Student: The binder covers a mostly helical surface of the RNAP delta factor from Clostridiales Family XVII. Incertae Sedis, along with aromatic residues on nearby strands.

The target sequence is: MQVTDAAYEVLKEHGQPMEVQDLLDETLRKLGQDREARQVARIYTEINLDVRFQYRGNSMWGLKEWLPKSVAKGSTGRSGGYDDEENGDVEEDEG

The starting binder, a nanobody, is: QVQLQESGGGLVQAGGSLRLSCAASGNISSIVTMGWYRQAPGKEREFVAAITRYGFTIYADSVKGRFTISRDNAKNTVYLQMNSLKPEDTAVYYCASNLGRYWGQGTQVTVSS

A model of the two together, with the target as the first chain:
């Protein structure tokens, strides 16, 4: 199992953004690996480089697919964390 | 093409302090994580500390509480403040970006008892 696939599954199962330390701990647990600082740094680096993940500010990470369509197209960190866009603008089938 | 330049190494007595610097240049936008590794004679290079683009810090257990990593984004520079130094901290310290995609040339830290 790839490190980022494990992190993706952790977030999908959690269903909402996670604090980075919780995300890393659960990812390590899913991989069956000890919490070693080098491995923690590897997982974080790979999450940052993977397009599926979005930093939400305040040490929170989520999935880019959770963002509203207009925000997910390459939003900056400030715009990616707003939940006040619950008005049904997440019509994903229109790409 | 990231270039990394370390400075700040030297000789210090046990219990003393040093501050290492690592300046990055080149393709800065590709850097997600900057950090420090060290290698003592006859040993494998080991992870010391890293700081990520968003300020998350990670420390090896052997240095936690004694070392502090920080960054100055305006200068693209990362610092390692090393306090309460022990002889076992003696090593060549290497700056690395993205966990070793690019390496600096190393700076010697020697802690005498």
């Amino acid at each position: 199992m790839q490190v980022t696939d494990a992190a993706y599954e952790v977030l999908k199962e959690h269903g909402q953004p996670m604090e980075v330390q919780d995300l890393l701990d659960e990812t390590l647990r899913k991989l069956g690996q000890d919490r070693e600082a080098r491995q923690v740094a590897r997982i974080y680096t790979e999450i940052n480089l993977d397009v599926r993940f979005q930093y939400r500010g305040n040490s929170m990470w989520g999935l880019k697919e959770w963002l509203p369509k207009s925000v997910a197209k390459g939003s900056t960190g400030r715009s990616g964390g707003y939940d006040d866009e619950e008005n049904g603008d997440v019509e994903e089938d229109e790409g | 093409q990231v270039q990394l330049q370390e400075s700040g190494g030297g000789l210090v007595q046990a219990g003393g302090s040093l501050r290492l610097s690592c300046a990055a240049s080149g393709n800065i936008s590709s850097i997600v994580t900057m950090g420090w590794y060290r290698q003592a004679p006859g040993k494998e290079r080991e992870f010391v500390a890293a700081i990520t683009r968003y300020g998350f810090t990670i420390y090896a257990d052997s240095v936690k509480g004694r070392f502090t990593i920080s960054r100055d984004n305006a200068k693209n520079t990362v610092y390692l403040q090393m306090n309460s130094l022990k002889p076992e901290d003696t090593a060549v310290y290497y700056c690395a970006s993205n966990l070793g995609r690019y390496w600096g040339q190393g700076t010697q830290v020697t802690v005498s008892s």

How do they meet?

Tutor: The binder's CDR loops and framework F47 lie along the target helix spanning A37 to L49, and CDR2 also reaches target Q21, L24, Y55 and W61. Numbering is sequential along each chain, with no antibody scheme. Every structure and binding outcome here is computed, not measured.

Student: The first candidate is N98T in CDR3, where the asparagine rests against target T45. How does it fare?

Tutor: It ranks far lower than the starting design, which remains our baseline, the best design so far. No reliable pose emerges, so its contacts are unknown. Threonine branches close to the backbone, which this loop may tolerate poorly.

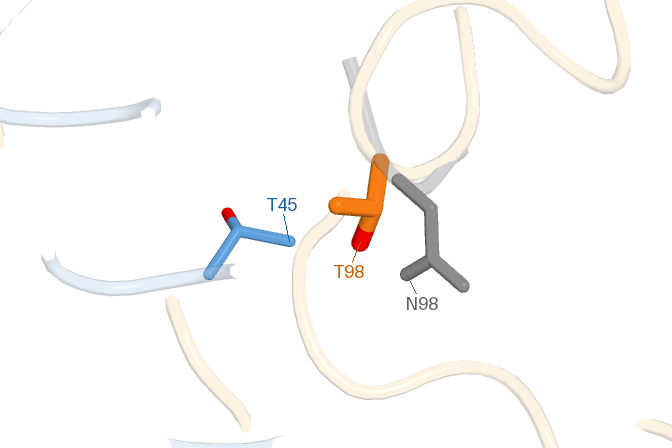
N98T laid onto the earlier pose beside target T45, with the old side chain gray, the new one orange and the target blue. In every panel, a dashed line is a polar contact in that particular model; a bond that most other predictions lack is treated as absent in the text.

Student: Binder F56 in CDR2 touches target Q21, L24 and Y44. What happens with F56V?

Tutor: The ranking is essentially unchanged, and the baseline keeps F56. Valine touches only target Y44, suggesting that the ring's further reach adds little at this stage.

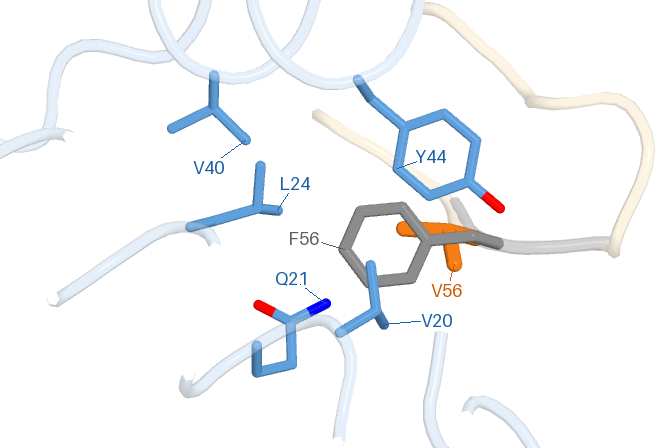
F56V with target V20, Q21, L24, V40 and Y44.

Student: In the same loop, Y54 lies against the target's strand residues Y55 and W61. What about Y54V?

Tutor: That candidate is expected to be a weaker binder, and it cannot be placed with confidence. A short valine probably cannot replace the broad face that tyrosine offers those rings.

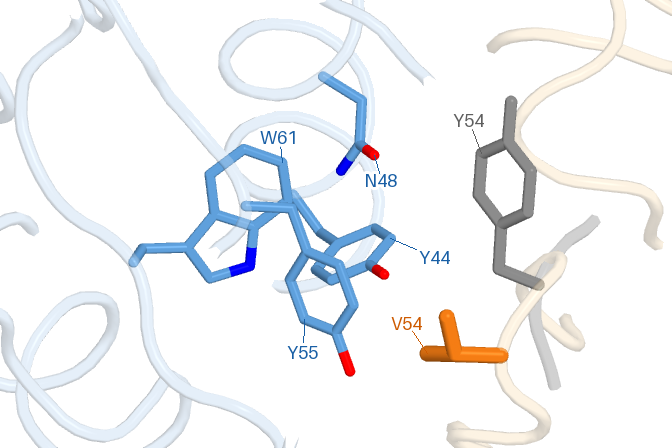
Y54V with target Y44, N48, Y55 and W61.

Student: V32 in CDR1 sits against target T45, N48 and L49. How does V32T do?

Tutor: It ranks lower, with no dependable pose. Threonine has nearly valine's shape but swaps a methyl for a hydroxyl, so the spot beside target L49 may prefer a nonpolar group.

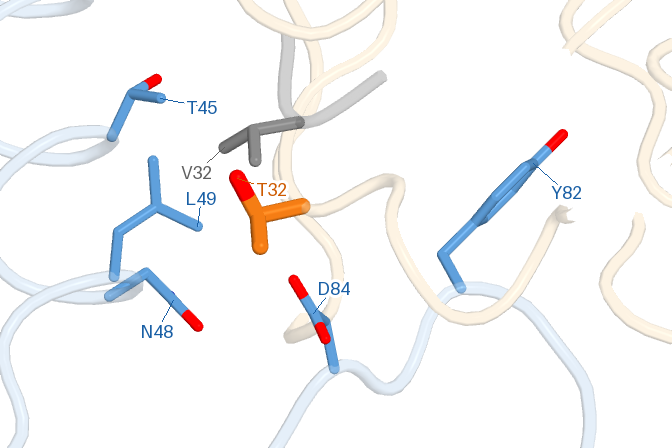
V32T with target T45, N48, L49, Y82 and D84.

Student: Y54W puts a larger ring where the binder's tyrosine meets target Y55 and W61. What is the result?

Tutor: The mutation is computed to be unfavorable. The binder's placement is uncertain, but aromatic character alone seems insufficient here; tyrosine's size or hydroxyl may matter too.

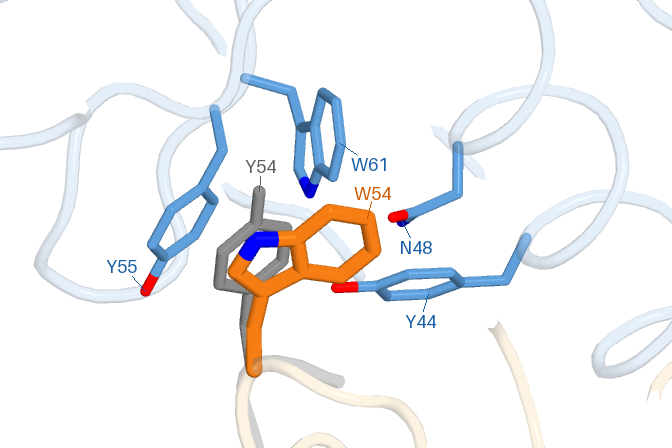
Y54W laid onto the earlier pose, with target Y44, N48, Y55 and W61.

Student: And V32Y, replacing the valine that touches target T45, N48 and L49?

Tutor: It is expected to be a much weaker binder, and no trustworthy pose is found. Tyrosine may be too bulky this close to the helix. Together with V32T, that suggests a place for something both small and nonpolar.

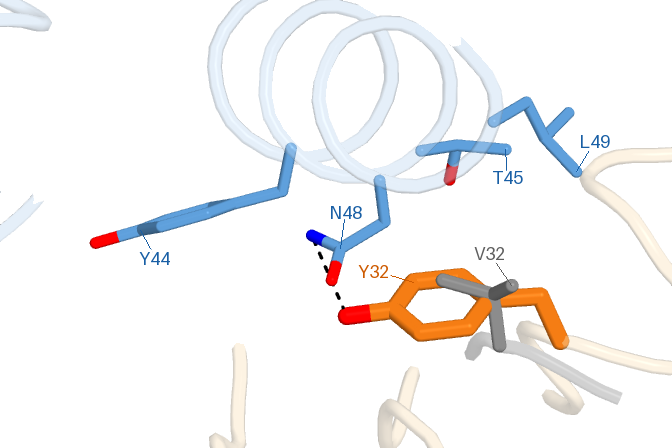
V32Y with target Y44, T45, N48 and L49.

Student: L99 in CDR3 contacts target A41, R42 and T45. What does L99M do?

Tutor: The modelled interface improves, and L99M enters the baseline. Methionine keeps those contacts and also reaches target R38. Its longer, unbranched chain can plausibly follow the helix and lie against the hydrocarbon portions of the arginines, which offer nonpolar surface despite their charged tips.

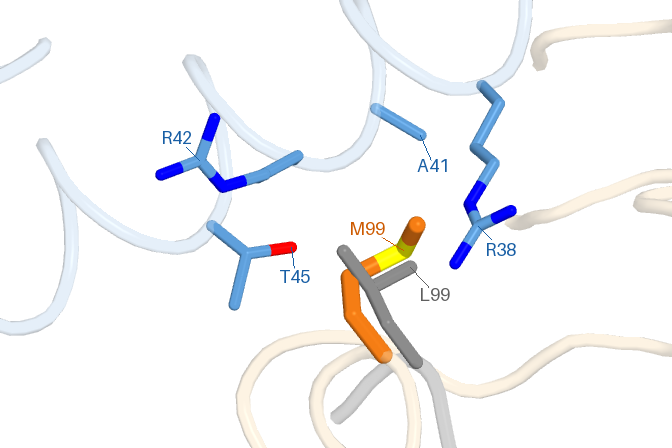
L99M with target R38, A41, R42 and T45.

Student: I58 in CDR2 rests on target A37, V40 and A41. How does I58V compare with the new baseline?

Tutor: It ranks higher and is carried forward with M99. Valine touches the same residues with one carbon fewer, so the contacts don't explain the gain. Perhaps the smaller side chain sits more comfortably against the helix.

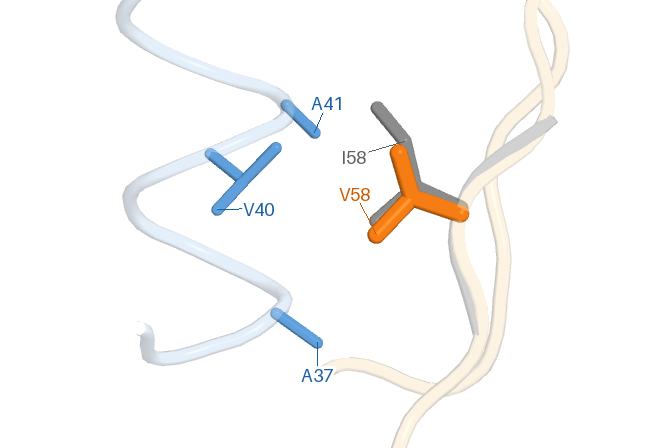
I58V with target A37, V40 and A41, the old binder laid onto the new pose.

Student: I51, also in CDR2, has no consistent contact with the target. What comes of I51V?

Tutor: This candidate ranks lower. Valine makes no lasting contact either, although binder N98 touches target T45, a contact present at the start but not steady in the current baseline. That doesn't account for the decline; isoleucine may support the loop from inside the nanobody.

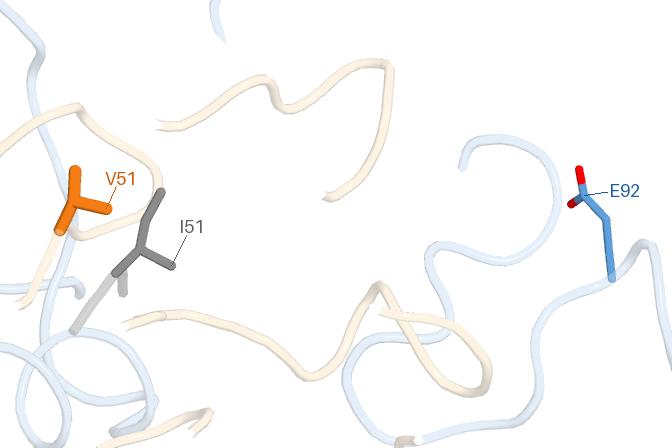
I51V with target E92.

Student: Y54H offers target Y55 and W61 a smaller, more polar ring than the tyrosine they touch. How does it rank?

Tutor: Lower than the baseline. Histidine still meets both residues and adds a hydrogen bond to target Y44. That bond apparently fails to make up for the smaller ring surface.

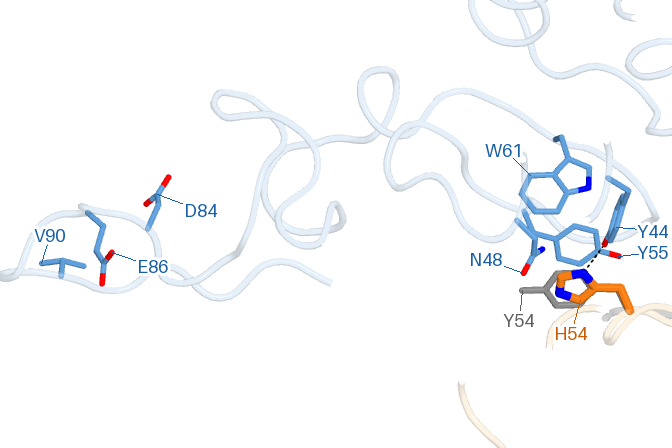
Y54H with target residues including Y44, N48, Y55 and W61.

Student: Binder M99 now lies along target R38, A41, R42 and T45. What about M99F?

Tutor: It is computed to be strongly unfavorable, and the pose is too uncertain to read. Phenylalanine is also hydrophobic, but its wide, rigid ring probably cannot fit where a flexible chain does.

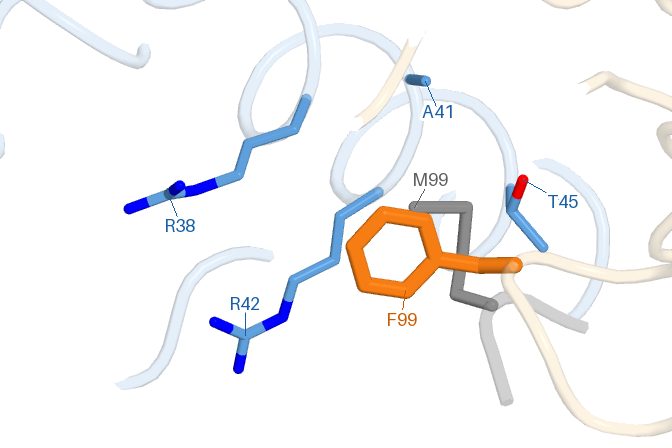
M99F with target R38, A41, R42 and T45.

Student: Y54M replaces the ring against target Y55 and W61 with a flexible chain. What follows?

Tutor: The modelled interface deteriorates. Methionine touches target S59 instead, and the pose shifts. Binder V32 gains target Y44 and binder N98 gains target T45, while binder T33, F47 and F56 lose packing against target T45, A41 and V20, respectively. The tyrosine may therefore help position the whole binder.

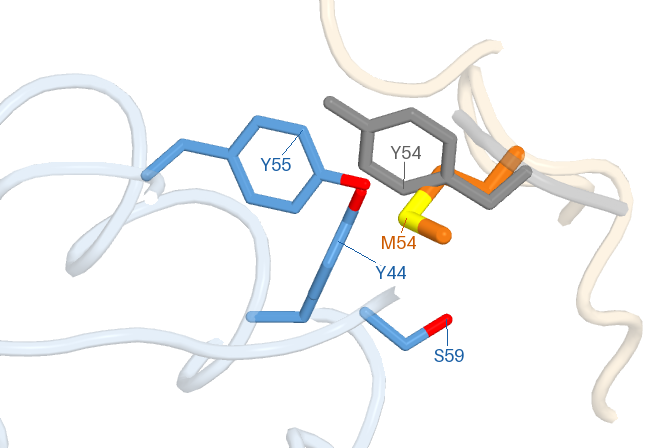
Y54M with target Y44, Y55 and S59, the old binder laid onto the new pose.

Student: M99L restores leucine, now alongside V58, where methionine touches target R38, A41, R42 and T45. How does that go?

Tutor: It ranks far lower, so M99 stays. Leucine loses target R38 and keeps the rest, supporting the idea that methionine's reach matters.

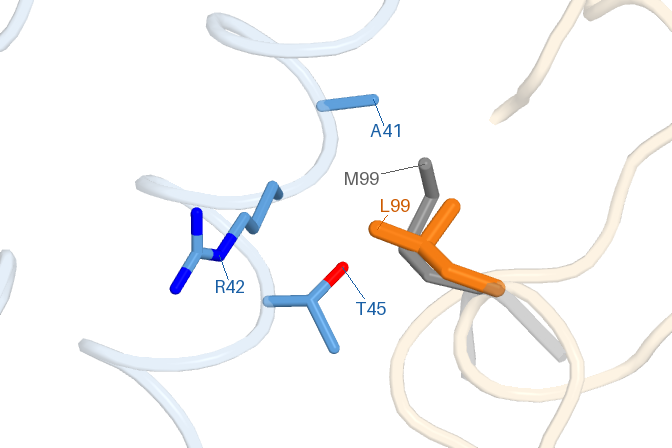
M99L with target A41, R42 and T45, the old binder laid onto the new pose.

Student: G55 in CDR2 only grazes target E92. What is predicted for G55N?

Tutor: The candidate is expected to be a stronger binder, and N55 joins V58 and M99 in the baseline. The asparagine has no persistent target partner in this model, so contacts leave the gain unexplained. It might restrain the loop, since glycine allows the backbone more freedom.

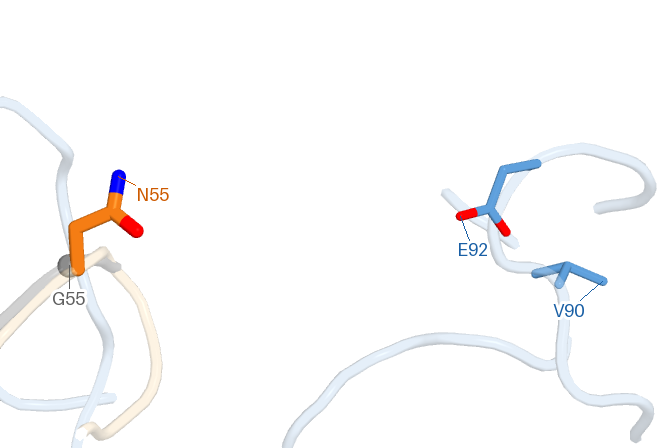
G55N with target V90 and E92.

Student: Next door, Y54S keeps a hydroxyl but removes the ring that meets target Y55 and W61. What happens?

Tutor: The modelled interface deteriorates sharply. Serine hydrogen-bonds to target Y44 but loses both aromatic partners, and contacts elsewhere are gained and lost as with Y54M. A hydroxyl on a short side chain seems a poor substitute for the ring.

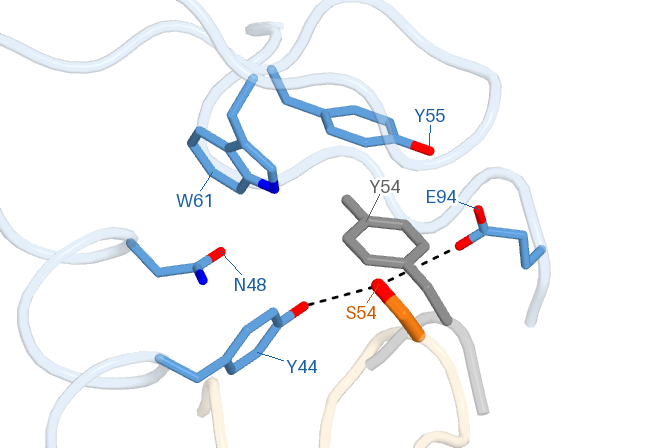
Y54S with target Y44, N48, Y55, W61 and E94.

Student: And Y54R, putting a long, positive side chain in tyrosine's place against target Y55 and W61?

Tutor: A much weaker binder is expected. Arginine hydrogen-bonds to target Y44 and touches Y55, but misses W61. The pose moves: binder V32 and N98 gain target Y44 and T45, respectively, while binder F47 loses target A41 and binder F56 loses target V20 and Y44. Arginine seems unable to seat the loop as tyrosine does.

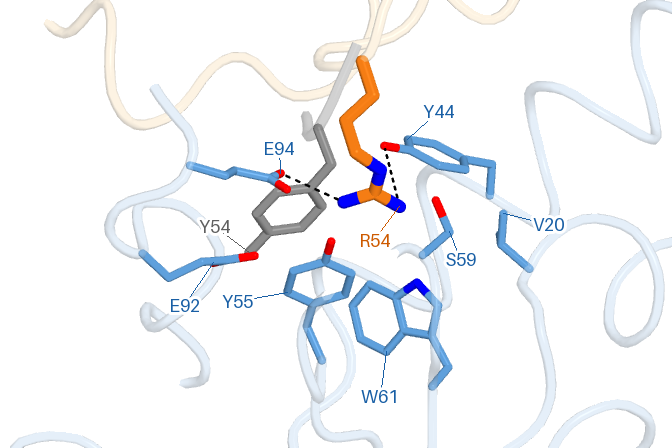
Y54R with target residues including V20, Y44, Y55 and W61.

Student: With N55 in the baseline, M99L again replaces the methionine along target R38, A41, R42 and T45. What is the outcome here?

Tutor: It is computed to be unfavorable. Leucine now touches only target A41 and R42. The preference for methionine holds in this setting too, probably because it spans more of the helix.

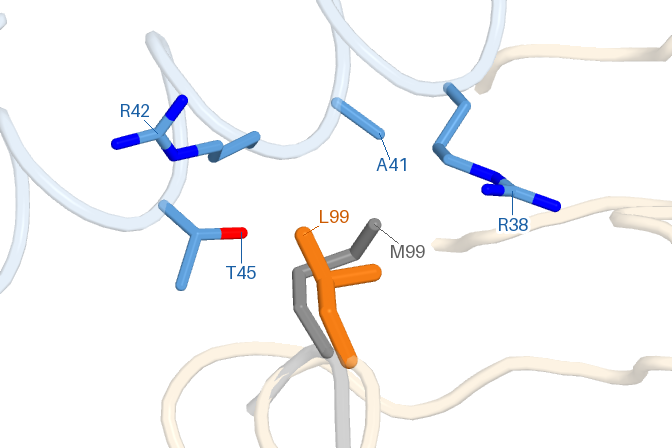
M99L with target R38, A41, R42 and T45.

Student: T52 in CDR2 leans against target Y44. How does T52A fare?

Tutor: It ranks higher and becomes the baseline. Alanine still touches target Y44, the pose shifts, and binder N98 regains target T45. A smaller side chain may let the loop settle better around the target's ring, and threonine's hydroxyl appears dispensable.

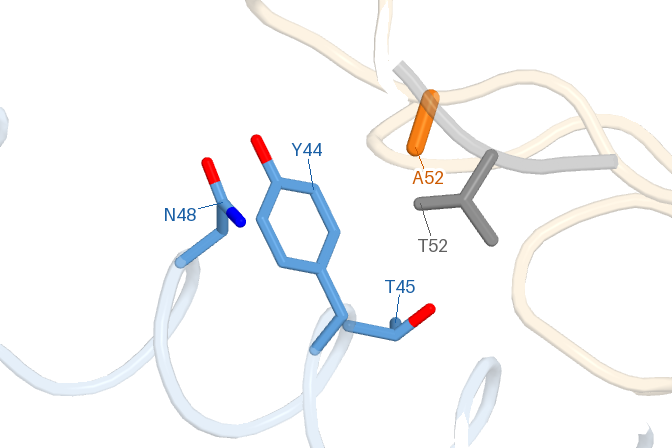
T52A with target Y44, T45 and N48.

Student: Which design is best overall?

Tutor: The one carrying T52A, G55N, I58V and L99M. It ranks far higher than the start, and its predicted interface is confident.

Its sequence is: QVQLQESGGGLVQAGGSLRLSCAASGNISSIVTMGWYRQAPGKEREFVAAIARYNFTVYADSVKGRFTISRDNAKNTVYLQMNSLKPEDTAVYYCASNMGRYWGQGTQVTVSS

In this model, binder R53 touches target N48 and makes a backbone hydrogen bond to target Y44. Binder N55 hydrogen-bonds to target E85, though that bond is absent when G55N first appears and so does not establish why it helps.

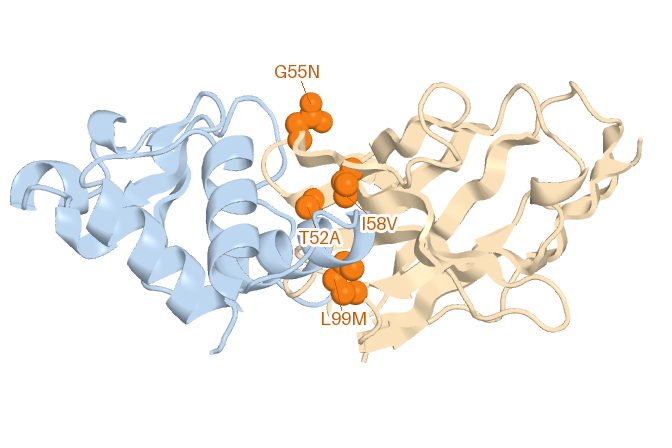
The final complex, with the target pale blue, the binder pale orange and the side chains that differ from the start as orange spheres.

Student: So what does this target want from a binder?

Tutor: The predictions favor closely fitted, mostly nonpolar side chains along its helix. That means flexible methionine at binder position 99 across target R38, A41, R42 and T45, valine at 58 against target A37 and A41, alanine at 52 beside target Y44, and valine at 32 near target L49. Binder T33, hydrogen-bonded to target T45, and binder F47 also belong to this interface, though no candidate varies them.

Against target Y55 and W61, tyrosine at binder position 54 ranks above every replacement tried. Within the binder, the predictions also favor asparagine at 55 and 98 and isoleucine at 51, while 56 tolerates valine in the starting design.

They disfavor threonine or tyrosine at 32, threonine at 98, leucine or phenylalanine at 99, and giving up the tyrosine at 54, even in exchange for a new hydrogen bond.